# Designing a minibinder against a DUF4298 protein

A tryptophan marks one end of this mostly helical site on a DUF4298 domain-containing protein from Gammaproteobacteria. Beyond it runs a hydrophobic stripe edged with charges.

Target: MSQYNPQQLQQKFERWSELYQEQLQAQQRFQEAEALYAELQAYYQSPQWMADHEADLQLQYSGDVHSIFSEDALWNMISDRNELAIQWMRLGLDALDNK

Starting binder, 85 residues: STPAEEKRARDSQKIFDDLRVLLDMAAELLKDDGKKKLLKKLQKEVAELIEFIKASDVGPFFLAVAETLANIAADTELQAKVRNQ

Structure prediction before any mutation:
């Protein structure tokens, strides 16, 4: 009895290849998000964010996202981005671990 | 195997084990940035691991991960300062 079925392995390789291409695209989107993140984090850490917040500046924004002047929006962005970075790193370490 | 190959294997295993622990510490700090003793421990151990990785000739991936952990610790330190003001 054969341990391997080549036709089934061909289908699994095709699925793996599809998922791999999706990961490459996700990495490109992550890099774009990182560029946006860098500017937003620098603004949040600057004196200008607090001054703009205290001036009650009005922004036009989507109803589906919080204003950058809300109490927690940029603070949570830092935590959310760092949690995602930890999750990516754990997946990479697991993939490279020979244990 | 040669003595150099055995050292590289031991160094790589230590780095994997240490990184898993440090990732767990960073995740815990993201849940509670008020753990100042844990933050200081993470910063110290990441700095020590960075120096060990540089000495160990194991490649740039581990260094990039360790340096990212240092940056995450710095972010949680900033978040704690903002919360306490």
């Amino acid at each position: 009895m054969s341990q391997y079925n080549p036709q089934q392995l061909q289908q699994k390789f095709e699925r793996w290849s599809e998922l791999y291409q999706e990961q490459l695209q996700a990495q490109q989107r992550f890099q774009e998000a990182e560029a946006l993140y860098a500017e937003l984090q620098a603004y949040y850490q600057s004196p200008q964010w607090m001054a703009d917040h205290e001036a009650d500046l009005q922004l036009q924004y989507s109803g589906d996202v919080h204003s950058i002047f809300s109490e927690d929006a940029l603070w949570n962005m830092i935590s959310d981005r760092n949690e995602l970075a930890i999750q990516w790193m754990r997946l990479g370490l697991d993939a490279l671990d020979n244990k | 195997s040669t003595p150099a190959e055995e050292k590289r294997a031991r160094d790589s295993q230590k780095i994997f084990d240490d990184l898993r622990v440090l990732l767990d510490m960073a995740a815990e700090l993201l849940k509670d940035d008020g753990k100042k003793k844990l933050l200081k421990k993470l910063q110290k151990e990441v700095a020590e691991l960075i120096e060990f990785i540089k000495a160990s000739d194991v490649g740039p991936f581990f260094l990039a991960v360790a340096e990212t952990l240092a940056n995450i610790a710095a972010d949680t330190e900033l978040q704690a300062k903002v919360r306490n003001q």

All structures here are computed, and each change's effect is inferred from a prediction rather than measured. Each step alters the template, meaning the best design so far, and only improvements carry forward.

## 1. Positions 16, 23 and 26

What valine in place of Phe16, tryptophan in place of Leu23 and leucine in place of Ala26 do, basically, is reduce predicted binding. In the template's first helix, Phe16 rests on target Leu93, Leu96 and Asp97, and Leu23 on target Ile86, Met89 and Arg90. The variant cannot be placed reliably, so crowding near target Ile86 is only a guess.

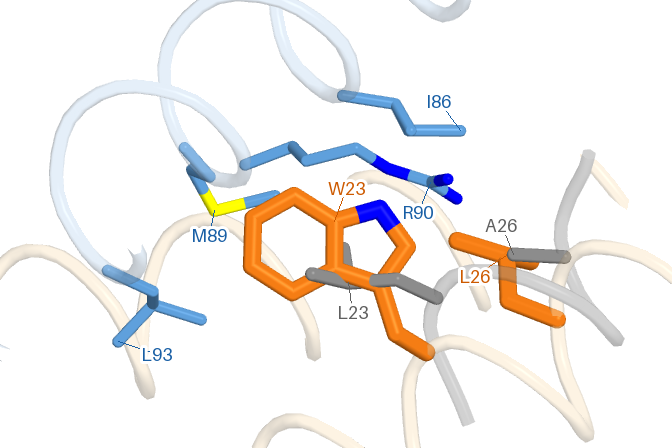
Trp23 and Leu26 near target Ile86, Met89, Arg90 and Leu93, with old side chains gray, new ones orange and target residues blue. The close-ups each come from a single predicted structure, whose polar contacts are dashed; the text follows the consensus of the predictions, so the two can differ.

## 2. Positions 27 and 78

Glutamate in place of Ala27, with phenylalanine in place of Leu78, is strongly favorable for predicted binding. Ala27 only grazes target Ile86, whereas glutamate forms a salt bridge with target Arg90 and a hydrogen bond to Gln87, despite the target's nearby Glu83. On the third helix, Phe78 keeps leucine's contact with target Gln45 and adds Tyr44 and Ile78. Either change could drive the gain, and both carry forward.

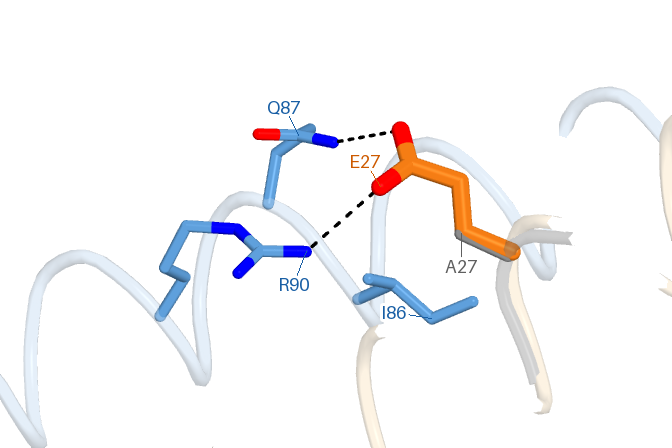
Glutamate in place of Ala27, with target Ile86, Gln87 and Arg90.

## 3. Positions 16, 23 and 78

In terms of predicted binding, tyrosine in place of Phe16, glutamine in place of Leu23 and isoleucine in place of Phe78 are a big step backward. No dependable complex emerges. Added polarity along the stripe and the loss of the ring against target Tyr44 are both plausible costs.

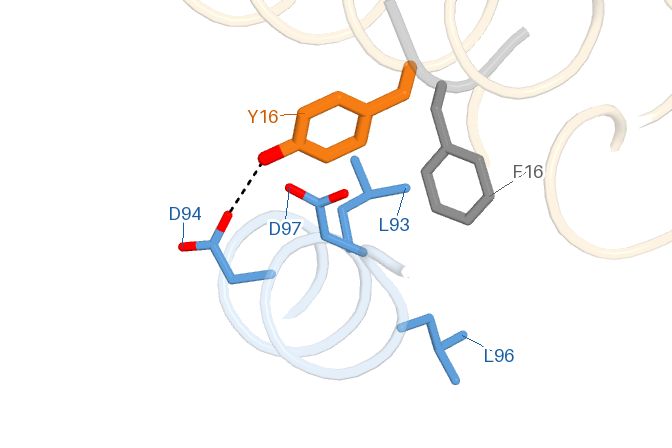
Tyrosine in place of Phe16, with target Leu93, Asp94, Leu96 and Asp97.

## 4. Positions 30 and 72

Phenylalanine in place of Leu30, with arginine in place of Ile72, sharply reduces modelled binding. Both original side chains lie against target Asn82 and Ile86. A ring and a long charged chain may not fit there, though the variant's placement is too uncertain to tell.

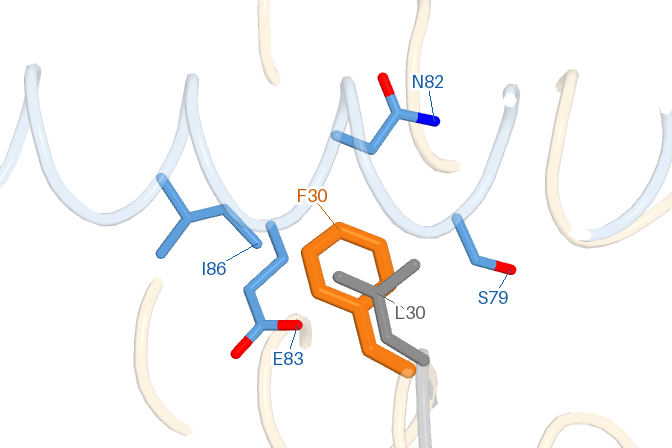
Phenylalanine in place of Leu30, overlaid on the template's pose, with target Ser79, Asn82, Glu83 and Ile86.

## 5. Position 62

Aspartate in place of Phe62 is unfavorable for predicted binding. This third-helix ring covers target Leu93, while aspartate finds no lasting partner. A short, charged side chain is presumably poor cover for a leucine.

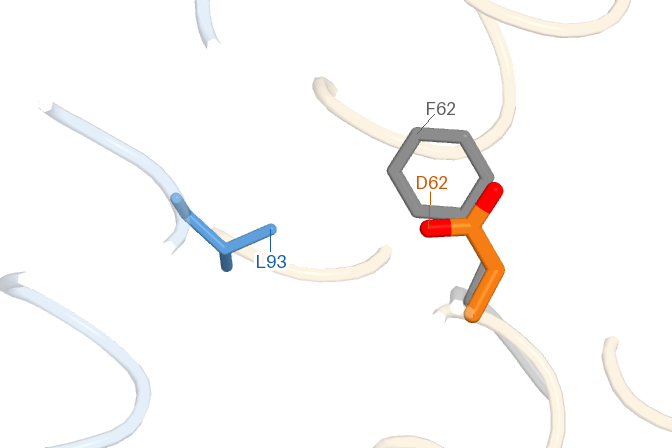
Aspartate in place of Phe62, with target Leu93.

## 6. Positions 20 and 61

For modelled binding, alanine in place of Arg20 plus arginine in place of Phe61 is a major setback. Ala20 gives up a salt bridge to target Asp97, and Arg61 loses the ring's packing against target Leu93 and Leu96. The two costs cannot be separated.

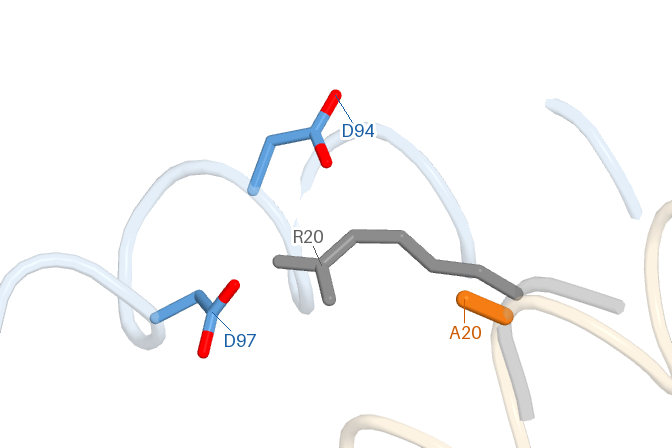
Alanine in place of Arg20, with target Asp94 and Asp97.

## 7. Position 13

What valine in place of Gln13 does is boost predicted binding, so it joins the template. The contacts don't explain why: this first-helix position stops touching target Lys99, and binder Phe61 loses target Leu93.

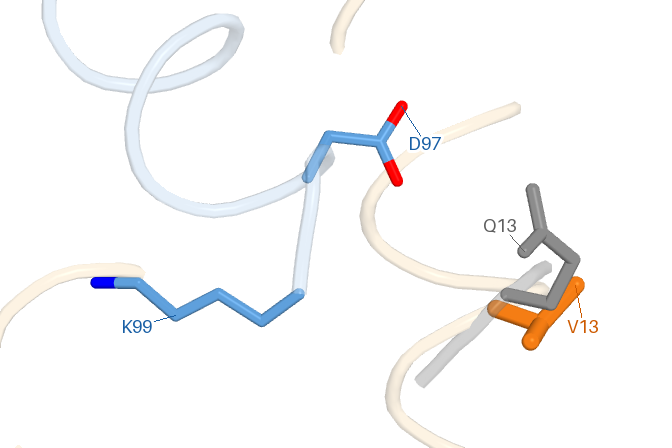
Valine in place of Gln13, with target Asp97 and Lys99.

## 8. Position 23

Serine in place of Leu23 is very unfavorable for computed binding. Leucine nestles among target Ile86, Met89 and Arg90, but serine hardly reaches the surface. It probably leaves a hydrophobic gap, which a new contact between binder Leu69 and target Met89 does not offset.

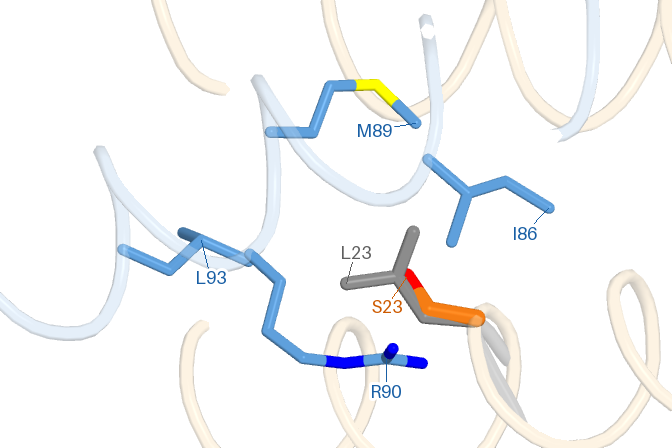
Serine in place of Leu23, with target Ile86, Met89, Arg90 and Leu93.

## 9. Positions 16 and 82

In terms of predicted binding, isoleucine in place of Phe16 with lysine in place of Val82 is neither a gain nor a loss. Ile16 keeps target Asp97 but loses Leu93 and Leu96. Lys82, on the third helix, adds target Tyr44 and Trp49 to Trp75, while binder Glu27 and Gln79 lose hydrogen bonding. These effects may cancel, and the template stands.

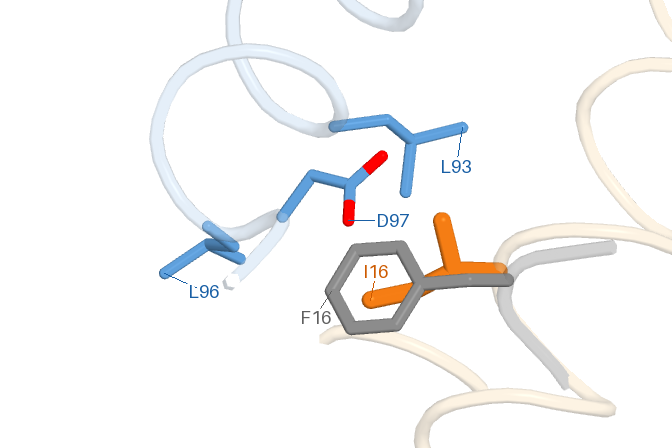
Isoleucine in place of Phe16, with target Leu93, Leu96 and Asp97.

## 10. Positions 23, 24 and 26

Glutamate in place of Leu23, tryptophan in place of Asp24 and valine in place of Ala26 greatly reduce expected binding. Val26 gains packing against target Ile86, and Glu23 hydrogen-bonds to the backbone of target Arg90. However, position 23 loses target Met89 and brings charge onto the stripe, and Asp24's salt bridge to target Arg90 disappears. Those losses likely dominate.

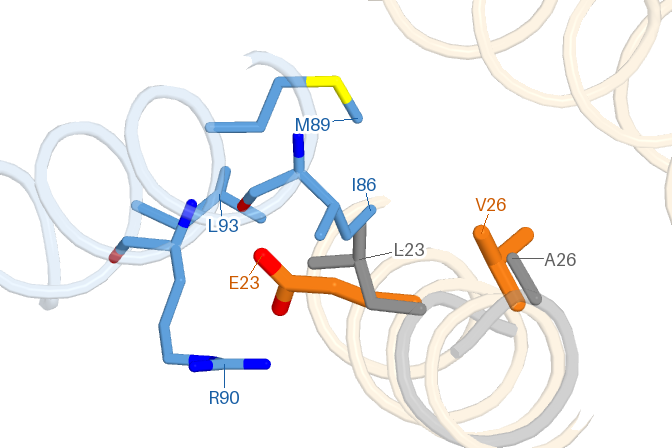
New Glu23 and Val26, with target Ile86, Met89, Arg90 and Leu93.

## 11. Positions 26, 75 and 78

Valine in place of Ala26, serine in place of Asp75 and methionine in place of Phe78 are highly unfavorable for predicted binding. The template's Asp75 hydrogen-bonds to target Gln41 and Asn82. Serine may fall short of them, and methionine lacks Phe78's flat face, but there is no trustworthy structure to check.

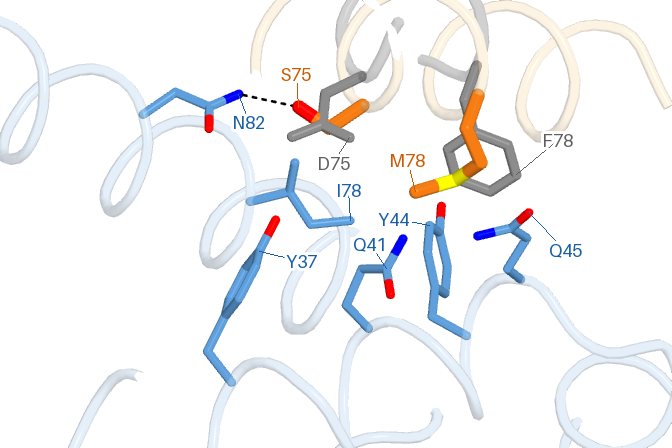
New Met78 and Ser75, with target Tyr37, Gln41, Tyr44, Gln45, Ile78 and Asn82.

## 12. Position 24

For computed binding, isoleucine in place of Asp24 is a long step backward. Isoleucine only brushes target Arg90, and binder Glu27 loses its hydrogen bond to target Gln87. This single change suggests that the aspartate's salt bridge matters a great deal.

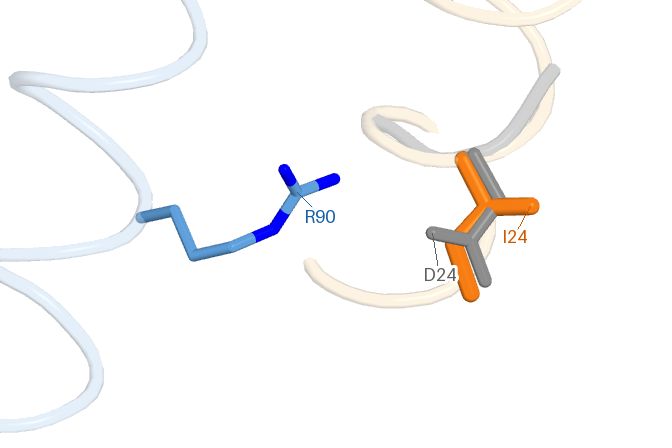
Isoleucine in place of Asp24, with target Arg90.

## 13. Positions 30 and 75

What arginine in place of Leu30 and alanine in place of Asp75 do is lower predicted binding. Arg30 loses target Ile86, and Ala75 cannot hydrogen-bond to target Gln41 and Asn82. Binder Glu27 also lets go of target Gln87 and Arg90. A new hydrogen bond from binder Asn71 to target Arg81 apparently cannot compensate.

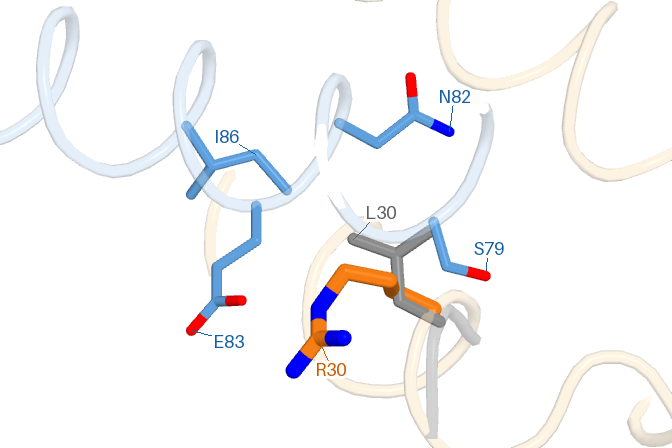
Arginine in place of Leu30, with target Ser79, Asn82, Glu83 and Ile86.

## 14. Positions 30 and 62

Arginine in place of Leu30, now with asparagine in place of Phe62, is strongly unfavorable for modelled binding. Arg30 pairs with target Glu83 but leaves Asn82 and Ile86, while Asn62 loses target Leu93. The new salt bridge seems a poor trade for hydrophobic cover, even with binder Leu23 now reaching target Leu93.

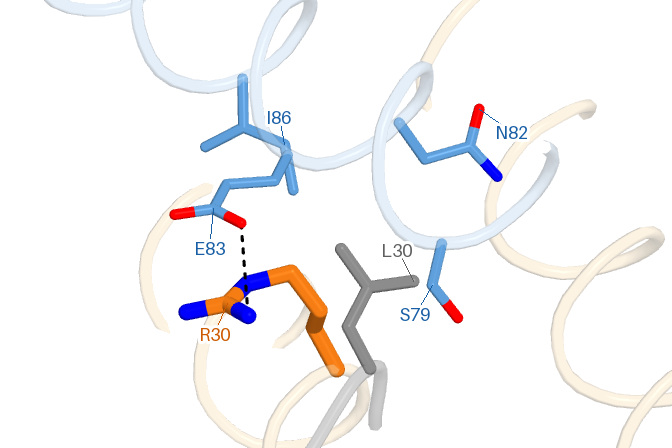
Arginine in place of Leu30, beside target Ser79, Asn82, Glu83 and Ile86.

## 15. Positions 13 and 16

In terms of predicted binding, glutamine in place of Val13 with isoleucine in place of Phe16 improves on the template, and both are kept. The restored Gln13 touches target Lys99 and hydrogen-bonds to Asp97. Ile16 again contacts only target Asp97, but binder Phe61 gains target Gly92 and binder Phe62 gains target Leu96. Since valine does better alongside Phe16, the preference at position 13 may depend on its neighbor.

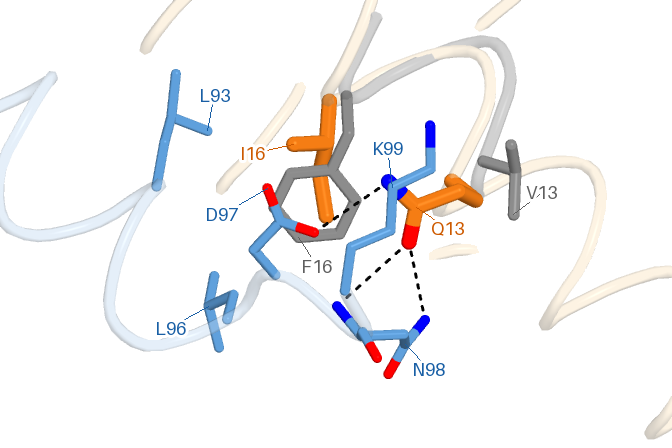
New Ile16 and Gln13, with target Leu93, Leu96, Asp97, Asn98 and Lys99.

## 16. Position 30

Valine in place of Leu30 basically leaves predicted binding as it was, so the template keeps leucine. Valine swaps target Asn82, Glu83 and Ile86 for Ser79. Binder Glu27 settles against target Ile86, perhaps making up the difference.

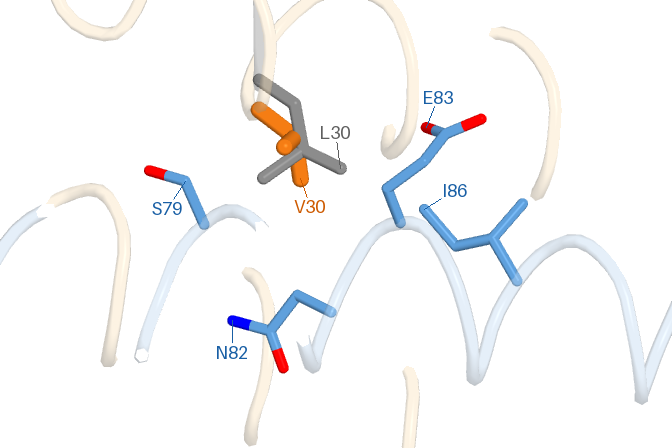
Valine in place of Leu30, with target Ser79, Asn82, Glu83 and Ile86.

## 17. Positions 30, 33 and 59

Valine in place of Leu30, proline in place of Asp33 and asparagine in place of Gly59 are favorable for computed binding, and all carry forward. Val30 again meets target Ser79. In the binder's loops, Pro33 lays its ring against target Trp75, which aspartate only skims, and Asn59 grazes target Leu96. Binder Arg83 also gains a salt bridge to target Asp72. Valine alone is neutral, so the loop changes probably contribute, though neither is tested separately.

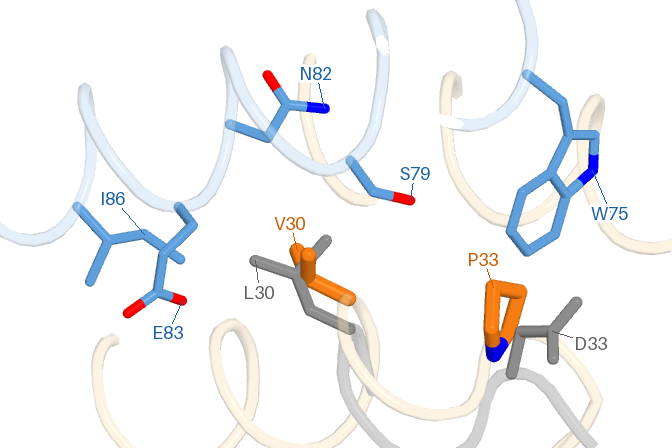
New Val30 and Pro33, with target Trp75, Ser79, Asn82, Glu83 and Ile86.

## 18. Position 82

For predicted binding, lysine in place of Val82 is neither a gain nor a loss, and valine stays. The longer chain reaches target Tyr44 and Trp49 but leaves Trp75, apparently an even exchange of aromatic surfaces.

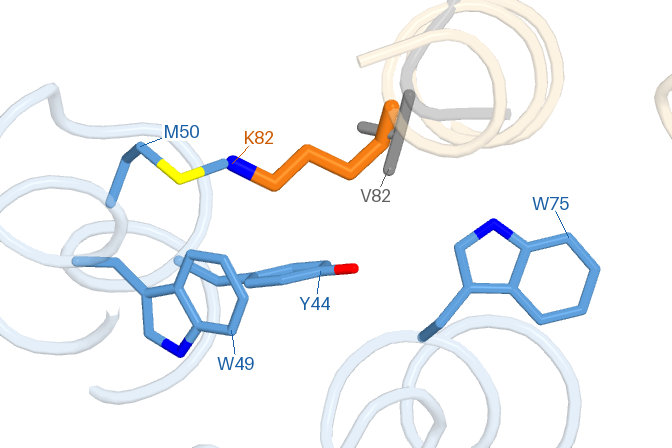
Lysine in place of Val82, with target Tyr44, Trp49, Met50 and Trp75.

## 19. Positions 26, 69 and 79

What serine in place of Ala26, proline in place of Leu69 and alanine in place of Gln79 do is cut predicted binding severely. Alanine cannot reproduce Gln79's side-chain hydrogen bonds to target Ser79 and the Trp75 backbone, and proline may kink the third helix. Both explanations are tentative, since the model settles on no reliable arrangement.

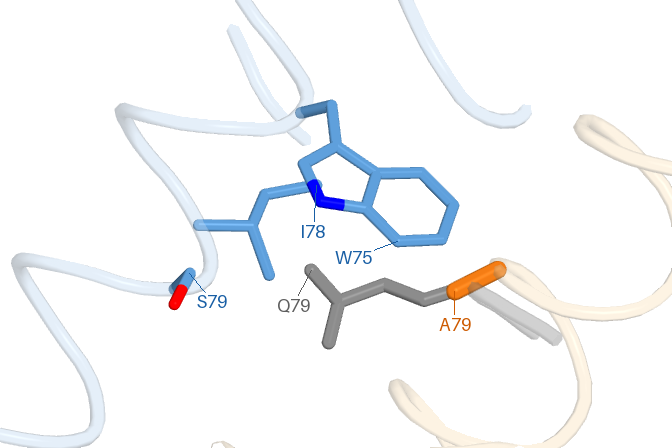
Alanine in place of Gln79, with target Trp75, Ile78 and Ser79.

## What this target wants

The best design comes from step 17, with a confidently modelled interface and far better predicted binding than the start.

Final binder: STPAEEKRARDSQKIIDDLRVLLDMAEELVKDPGKKKLLKKLQKEVAELIEFIKASDVNPFFLAVAETLANIAADTEFQAKVRNQ

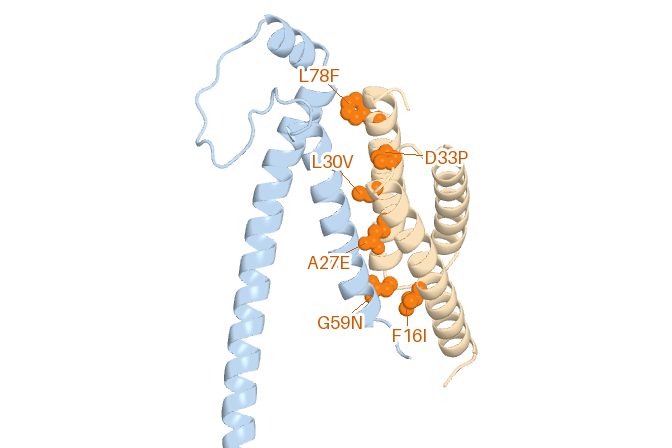
The final complex, target pale blue and binder pale orange, with side chains that differ from the start as orange spheres.

The predictions favor hydrophobic cover over target Ile86, Met89, Leu93 and Leu96. Single changes support binder Leu23 and Phe62, while Leu19, Phe61, Val65 and Ile72 extend the modelled packing. Along the edge they favor complementary charges: binder Asp24 and Glu27 facing target Arg90, and binder Arg20 facing target Asp94 and Asp97. Of these, only Asp24 is tested alone.

At the tryptophan end, the favored design surrounds target Trp75 with binder Pro33, Gln79, Val82 and Arg83. It sets an aromatic Phe78 against target Tyr44 and keeps binder Asp75 for hydrogen bonding. Binder position 30 tolerates leucine or valine, and 82 valine or lysine.

The predictions argue against small polar residues at binder positions 23 and 62, and against losing the acid at 24. Arginine on the hydrophobic face and proline within the third helix also look worth avoiding, though that evidence comes only from combined changes.